# Designing a minibinder for a phage head-tail joining protein

A tryptophan sits on a strand of the target, a phage head-tail joining protein from Alphaproteobacteria. Its side chain offers a partner both a broad, flat ring and a hydrogen-bond donor. None of the binders here has been made or tested; all structures and outcomes are computed.

Target sequence: MQPNLTRPLTLEAPTETADGAGGLAQGWTALGQLWAEMRPRAGSETSGQEAALSRARWTIITRAAPFGAPSRPAPGQRFRDGARLFDILTVAEADPQARYLTISAEEERIR

Starting 64-residue binder: DLSRFSPEDREDFAVLRDMIRELMGPDGFIPEENLERIVRRVRERGLDESYEAFRRYFARELAQ

A model of the two together, with the target as the first chain:
Amino acid sequence: MQPNLTRPLTLEAPTETADGAGGLAQGWTALGQLWAEMRPRAGSETSGQEAALSRARWTIITRAAPFGAPSRPAPGQRFRDGARLFDILTVAEADPQARYLTISAEEERIR
Amino acid sequence: DLSRFSPEDREDFAVLRDMIRELMGPDGFIPEENLERIVRRVRERGLDESYEAFRRYFARELAQ
């Protein structure tokens, strides 16, 4: 059964640049856009007193990309959808024919 | 079904579809530099409003 890859997401990789004071500044570089399906996962916090501290978790399905390709999502990268950010935790093959990837991600807080 | 869009929008969508397919890799990924080229063409043709509607509509065709 084919996933419904209708959500455009920007894949970003972390970058570090010198800050002029001998340290490193953390930033992000956009690598490009892909299309994905996003499914909320069990255990996501969306209500209650601790909602400000909890993060929603997502399963993100996208088309497989070759290992080592810039198009292949990797742990430590993130997806961006406008102001919403999704930290990539794991990446694995989704199907026996290796046509898709299943990605575990955690949405960063928005206050 | 494109019938809800104006004739001009339908023609613009066909151009953008072809451009995206040319600039997209076989894995469905559009590198950032190629996105910038698409956005530039959208602006040159005055398609800023049409492009957002197009993205939602075209996503189904891109999933093939």
């Amino acid at each position: 059964m084919q996933p419904n890859l209708t959500r455009p997401l920007t894949l970003e990789a972390p970058t570090e640049t010198a800050d002029g004071a001998g340290g490193l500044a953390q930033g992000w570089t956009a690598l490009g856009q892909l299309w994905a399906e996003m499914r909320p996962r069990a255990g996501s916090e969306t209500s209650g007193q601790e909602a400000a501290l909890s993060r929603a978790r997502w399963t993100i399905i996208t088309r497989a990309a070759p290992f080592g390709a810039p198009s292949r999502p990797a742990p430590g990268q993130r997806f961006r959808d406008g102001a919403r950010l999704f930290d990539i935790l794991t990446v694995a093959e989704a199907d026996p024919q290796a046509r898709y990837l299943t990605i575990s991600a955690e949405e960063e807080r928005i206050r | 079904d494109l019938s809800r869009f104006s004739p001009e929008d339908r023609e613009d969508f066909a151009v953008l579809r072809d451009m995206i397919r040319e600039l997209m890799g076989p894995d469905g990924f559009i590198p950032e530099e190629n996105l910038e080229r698409i956005v530039r063409r959208v602006r040159e043709r005055g398609l800023d409003e049409s492009y957002e509607a197009f993205r939602r509509y075209f996503a189904r065709e891109l999933a093939q």

Target residues are always labelled as such; all others belong to the binder. At the start, loop residue F29 nestles among target L11, L31, G32, Q33, L34 and S71. I30 and E32 form backbone hydrogen bonds with target Q33 and L31, respectively, while I30, A59 and L62 rest against the tryptophan, target W35. Each candidate is made from the running best, initially this design.

## F29N and Q64L

Q: What is the expected affinity change with F29N and Q64L?

A: A large decrease. The candidate cannot be placed reliably on the target. Trading F29's ring for a small polar amide probably sacrifices packing, although terminal Q64, whose backbone bonded to target R63, changes too.

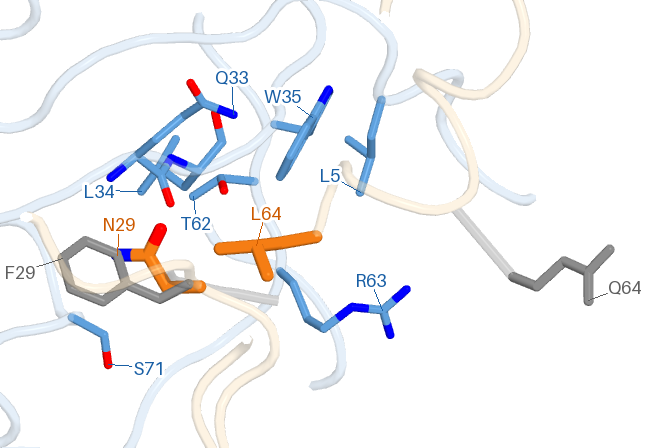
F29N and Q64L overlaid on the earlier pose near target Q33, L34 and R63, with old side chains gray, new ones orange and target residues blue. Here and below, any dashes link polar atoms that lie close in one sampled model; the text follows the consensus of the predictions, so the two can differ.

## E32Q and R55L

Q: What are E32Q and R55L likely to do to binding?

A: Likely enhance it. In helix 2, neutral Q32 keeps the backbone bond and packs against target L31 as well as A30. In helix 3, position 55 trades target P8 and a hydrogen bond to target Q33 for contact with target W35. Either new nonpolar contact could help. Both changes enter the running best.

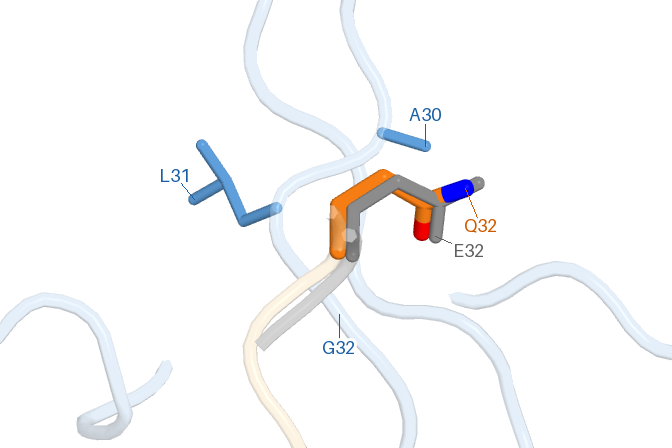
E32Q beside target A30, L31 and G32.

## D1S and R60E

Q: Suppose D1S and R60E were present. Would this be a poorer binder?

A: No, it is predicted to be a better one. Neither N-terminal S1 nor E60 in helix 3 touches the target steadily, though R60 grazed target T6. Elsewhere, F58 gains contact with target W35, while A63 loses target W35 and R63. These contacts do not clearly explain the gain. Both changes carry forward.

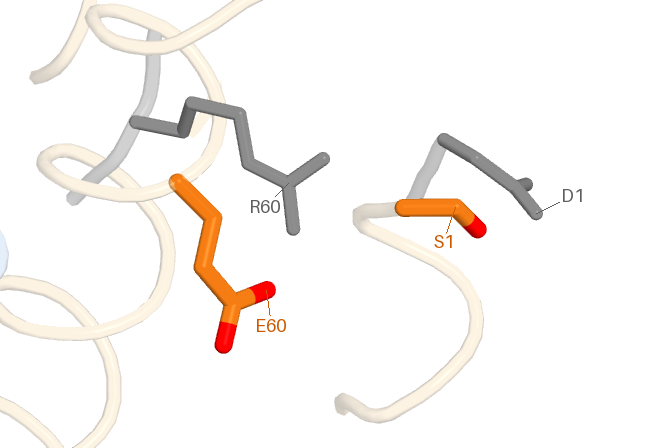
R60E and D1S, with no target residue near enough to draw.

## L55M and A59N

Q: If L55M and A59N were adopted, would they be worth keeping?

A: No, predicted binding declines. In the running best, L55 lies against target P8, its backbone bonded to target W35; methionine only brushes that ring. Also in helix 3, N59 gains a hydrogen bond to target W35 but loses alanine's contact with target T6. The lost contacts may outweigh the new bond.

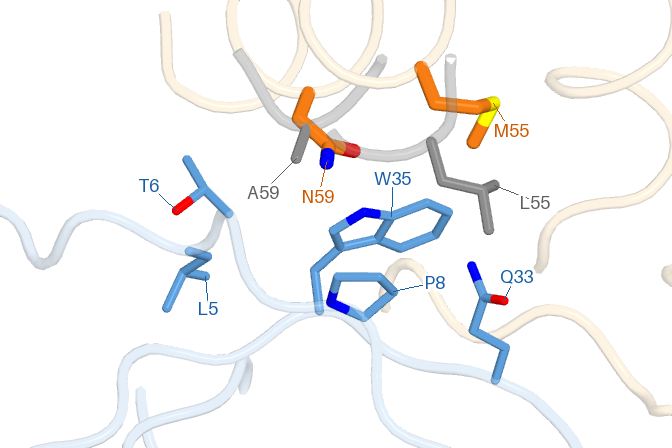
A59N and L55M near target T6, P8 and W35.

## L35I and A59D

Q: How would you characterise the binding outcome of L35I and A59D?

A: Impaired binding is predicted. In helix 2, I35 meets target Q33 as leucine did. D59 loses target W35 and only skims target N4 and T6, suggesting that a carboxylate fits poorly beside the ring.

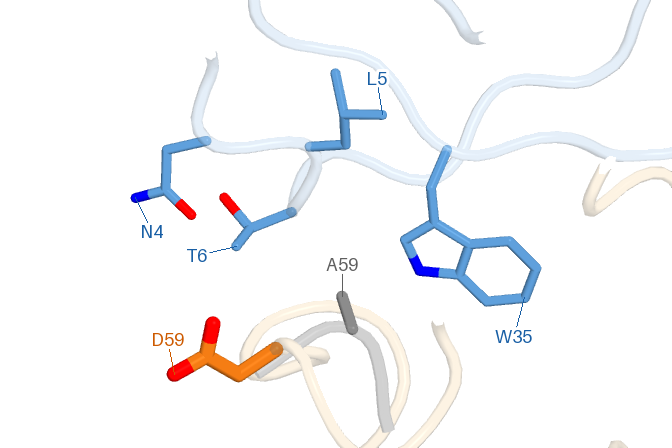
A59D near target N4, T6 and W35.

## E33A and L55R

Q: E33A and L55R: keep or toss, binding-wise?

A: Toss; modelled binding worsens. Position 33 in helix 2 has no lasting target contact either way. R55 keeps target P8 and regains its bond to target Q33, but the backbone bond to target W35 disappears, a possible cost.

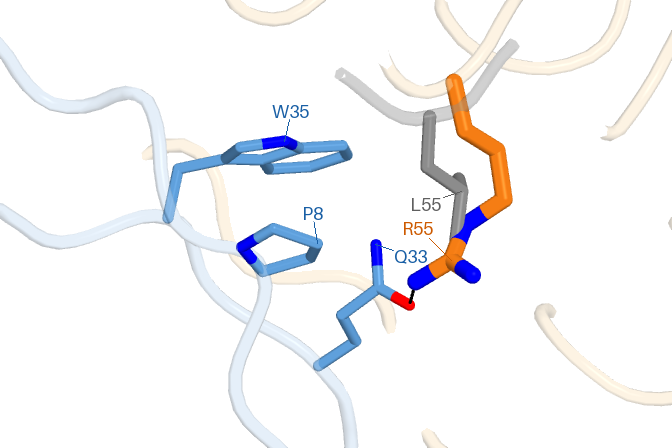
L55R near target P8, Q33 and W35.

## L55K and A59L

Q: What affinity change is expected from L55K and A59L?

A: A large decrease. Charged, flexible K55 lets go of target P8 and W35. L59 keeps target W35 but exchanges target T6 for P8. The lost leucine contacts, the added bulk at 59, or both may be responsible.

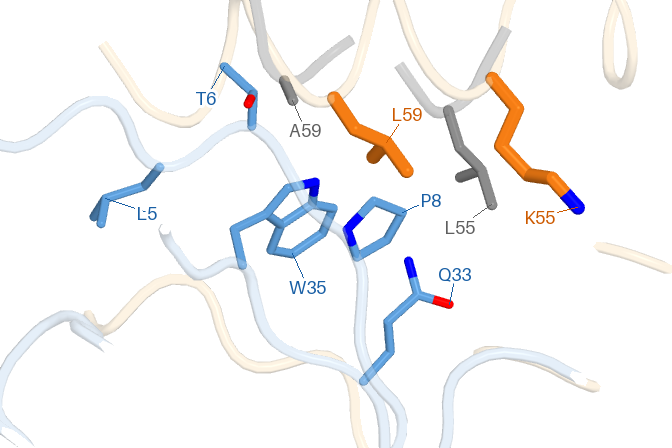
A59L and L55K near target T6, P8 and W35.

## I30N and A59L

Q: What are I30N and A59L likely to do to binding?

A: Likely diminish it greatly. No dependable bound arrangement emerges. Polar asparagine may be a poor substitute for the loop's I30 against target W35, but A59L also appeared in the previous steep loss.

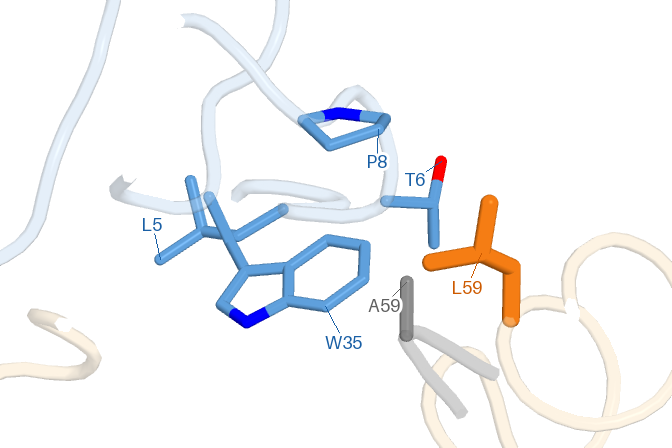
A59L near target L5, T6, P8 and W35.

## R56K and A59I

Q: Suppose R56K and A59I were present. Would this be a poorer binder?

A: Yes, a poorer one is predicted. In helix 3, K56 escapes arginine's like-charge encounter with target R7 but loses target P8. I59 adds that proline to its contacts. G28 gains a backbone bond to target W35 while I30 loses the ring, so the branched side chain may disturb nearby packing.

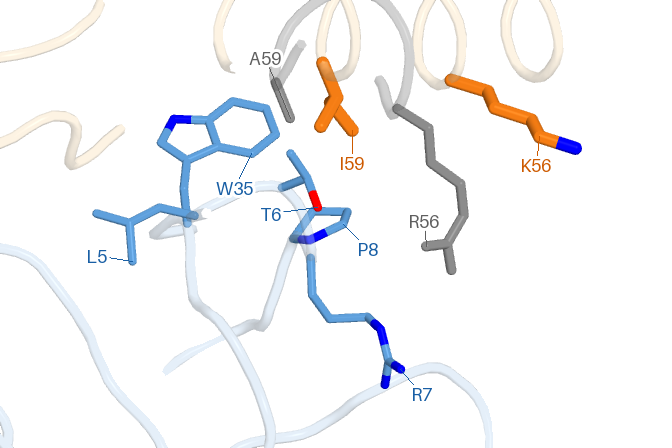
A59I and R56K near target R7, P8 and W35.

## Q32V and A59I

Q: Would Q32V and A59I be worth keeping for binding purposes?

A: No, computed binding declines. Both positions retain their partners, yet I30 again loses target W35 as G28 bonds to it. The repetition points toward the shared A59I, without isolating it.

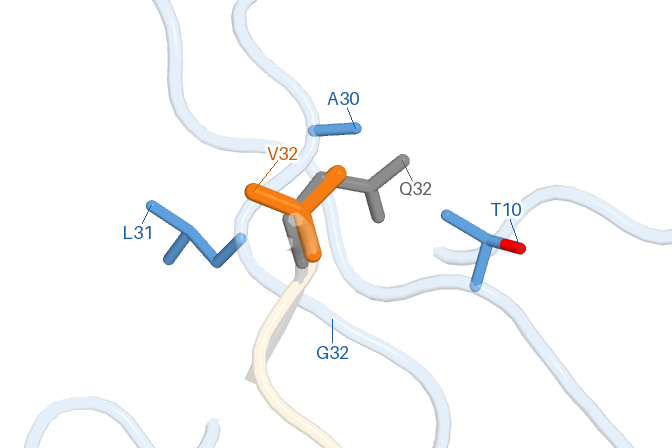
Q32V beside target A30, L31 and G32.

## I30Y and Q32Y

Q: How would you describe the binding outcome of I30Y and Q32Y?

A: Severely impaired binding is predicted, and the binder's placement becomes uncertain. Both positions bonded backbone to backbone with the target strand, and two bulky rings may obstruct that close approach.

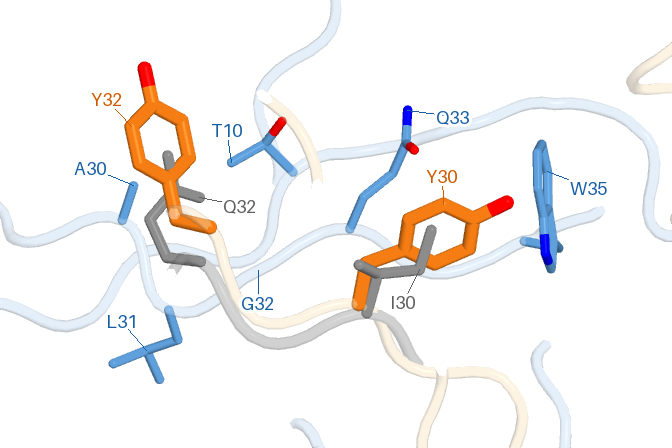
I30Y and Q32Y near target L31, Q33 and W35.

## F29I and R56L

Q: F29I and R56L: keep or toss?

A: Toss; predicted binding worsens sharply, leaving no trustworthy complex to inspect. Isoleucine is hydrophobic but probably cannot span the surface that F29 covers. The effect of replacing R56, beside target R7 and P8, cannot be separated out.

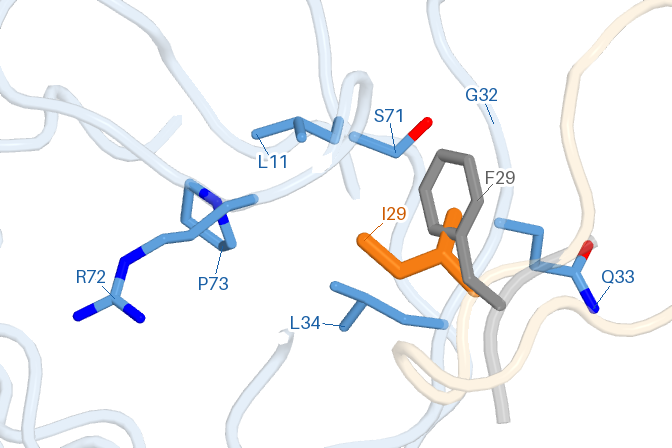
F29I near target L11, L34 and S71.

## I30M and L62G

Q: What is the expected affinity change with I30M and L62G?

A: A large decrease. M30 keeps its backbone bond but leans on target Q33 instead of W35, and M24 loses the ring too. G62 gives up a faint contact with target W35 and may loosen the end of helix 3. Uncovering the tryptophan is a plausible cause.

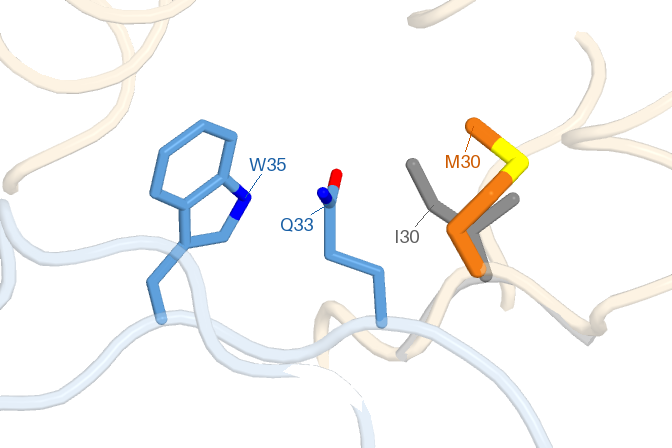
I30M beside target Q33 and W35.

## F29K and L35N

Q: What are F29K and L35N likely to do to binding?

A: Likely diminish it greatly. The candidate finds no reliable position. Lysine brings a charge to F29's largely nonpolar niche, and asparagine replaces the leucine against target Q33, so both may cost hydrophobic packing.

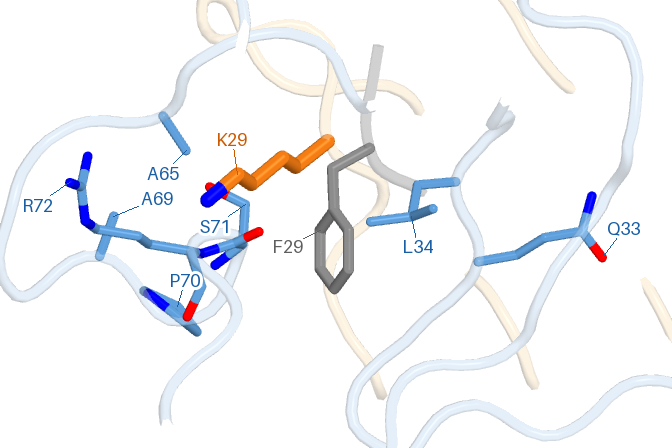
F29K overlaid on the earlier pose near target L34, P70 and S71.

## A59G and A63V

Q: Suppose A59G and A63V were present. Would this be a poorer binder?

A: No, it is predicted to be a far better one. G59 only grazes target L5, T6 and W35, while V63 in the tail settles against target L5 and W35, where alanine had no steady contact. P26 gains a backbone bond to target R63, and E60 meets target T6. Removing a methyl group may let the helix reseat as valine adds nonpolar surface. Both changes enter the running best.

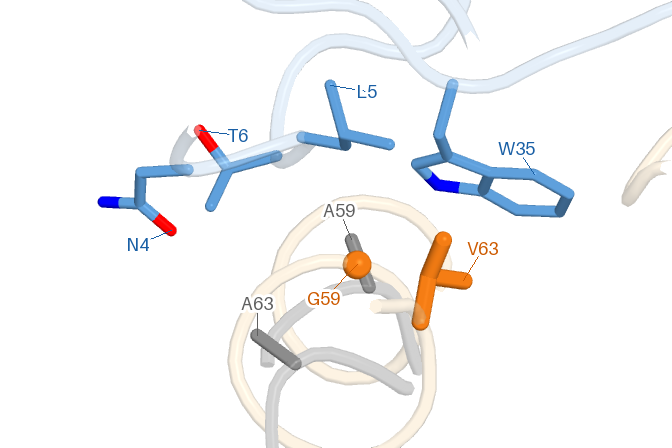
A59G and A63V near target L5, T6 and W35.

## F5Y and F58A

Q: If F5Y and F58A were adopted, would they be worth keeping?

A: No, predicted binding declines. Loop position 5 stays off the interface. In helix 3, A58 still touches target W35, presumably with less surface than phenylalanine, but the contacts give no clear explanation.

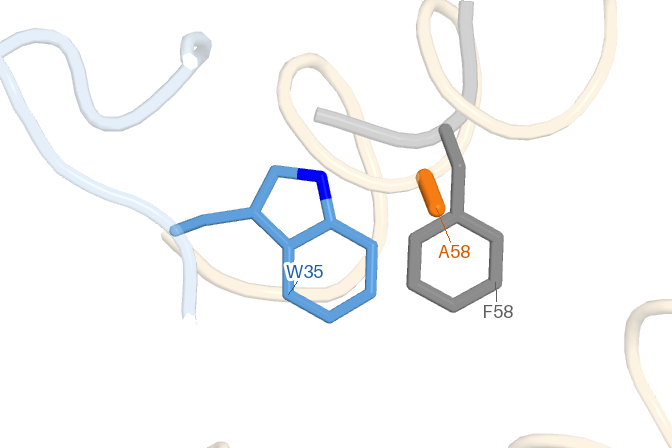
F58A beside target W35.

## M24Q and F29Y

Q: How would you characterise the binding outcome of M24Q and F29Y?

A: Greatly impaired binding is predicted. Loop residue Q24 replaces packing against target W35 with a hydrogen bond. Y29 bonds to the backbone of target L31 and reaches target P70, but loses target L11 and Q33. I30's packing and L55's bond at target W35 also go, as does P26's bond to target R63. The new polar contacts apparently cannot compensate.

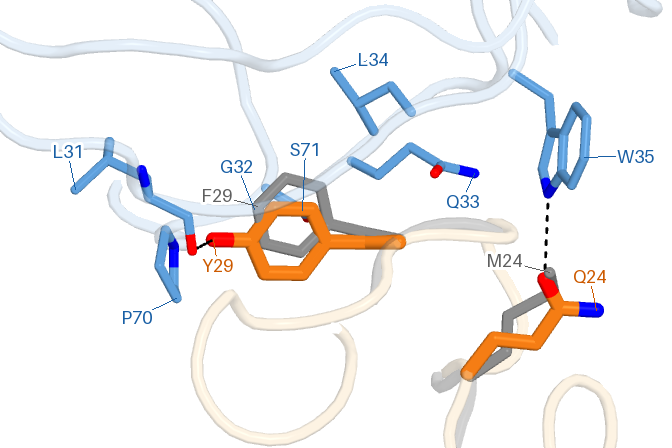
F29Y and M24Q near target L31, L34 and W35.

## L55R and F58A

Q: L55R and F58A: keep or toss, binding-wise?

A: Either; predicted binding is about the same, and the running best stands. R55 stops packing against target W35 but bonds to target Q33, this time keeping its backbone bond to the tryptophan. A58 still meets that ring, and V63 exchanges target L5 for target R63. Both changes appeared in earlier losses, so their effects may depend on context.

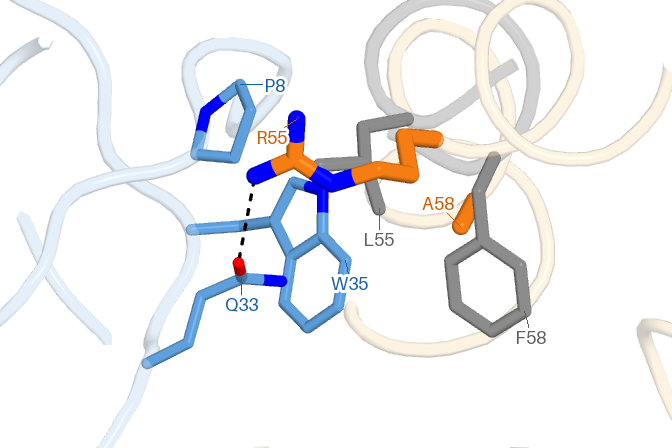
L55R and F58A near target P8, Q33 and W35.

## What this target wants

The overall best design carries D1S, E32Q, R55L, A59G, R60E and A63V, and is predicted to bind far better than the start.

Final sequence: SLSRFSPEDREDFAVLRDMIRELMGPDGFIPQENLERIVRRVRERGLDESYEAFLRYFGEELVQ

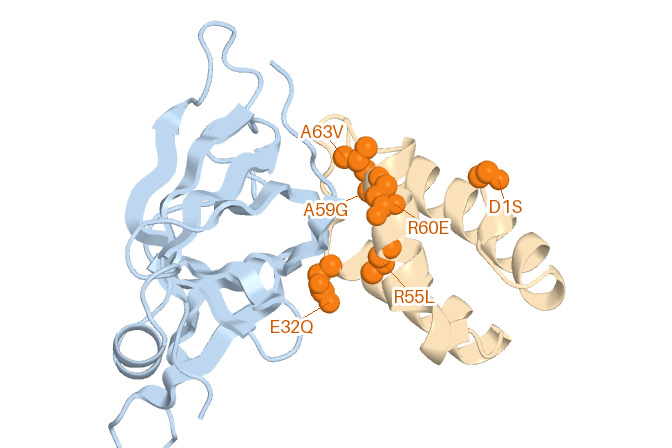
The final complex, with the target pale blue, the binder pale orange and side chains that differ from the start as orange spheres.

The predictions favor phenylalanine at 29, against target L11 and the L31–L34 stretch, and isoleucine at 30, with the backbones of 30 and 32 bonded to the target strand. They favor a nonpolar surround for target W35, supplied by M24, I30, L55, F58 and V63, although 55 and 58 can tolerate arginine and alanine together. The largest predicted gain pairs glycine at 59 with valine at 63.

The predictions argue against replacing F29 or I30, even with similar residues, against anything larger than alanine at 59, and against trading packing for side-chain hydrogen bonds at 24 and 29. Because every candidate carries two changes, these preferences for single positions remain inferences.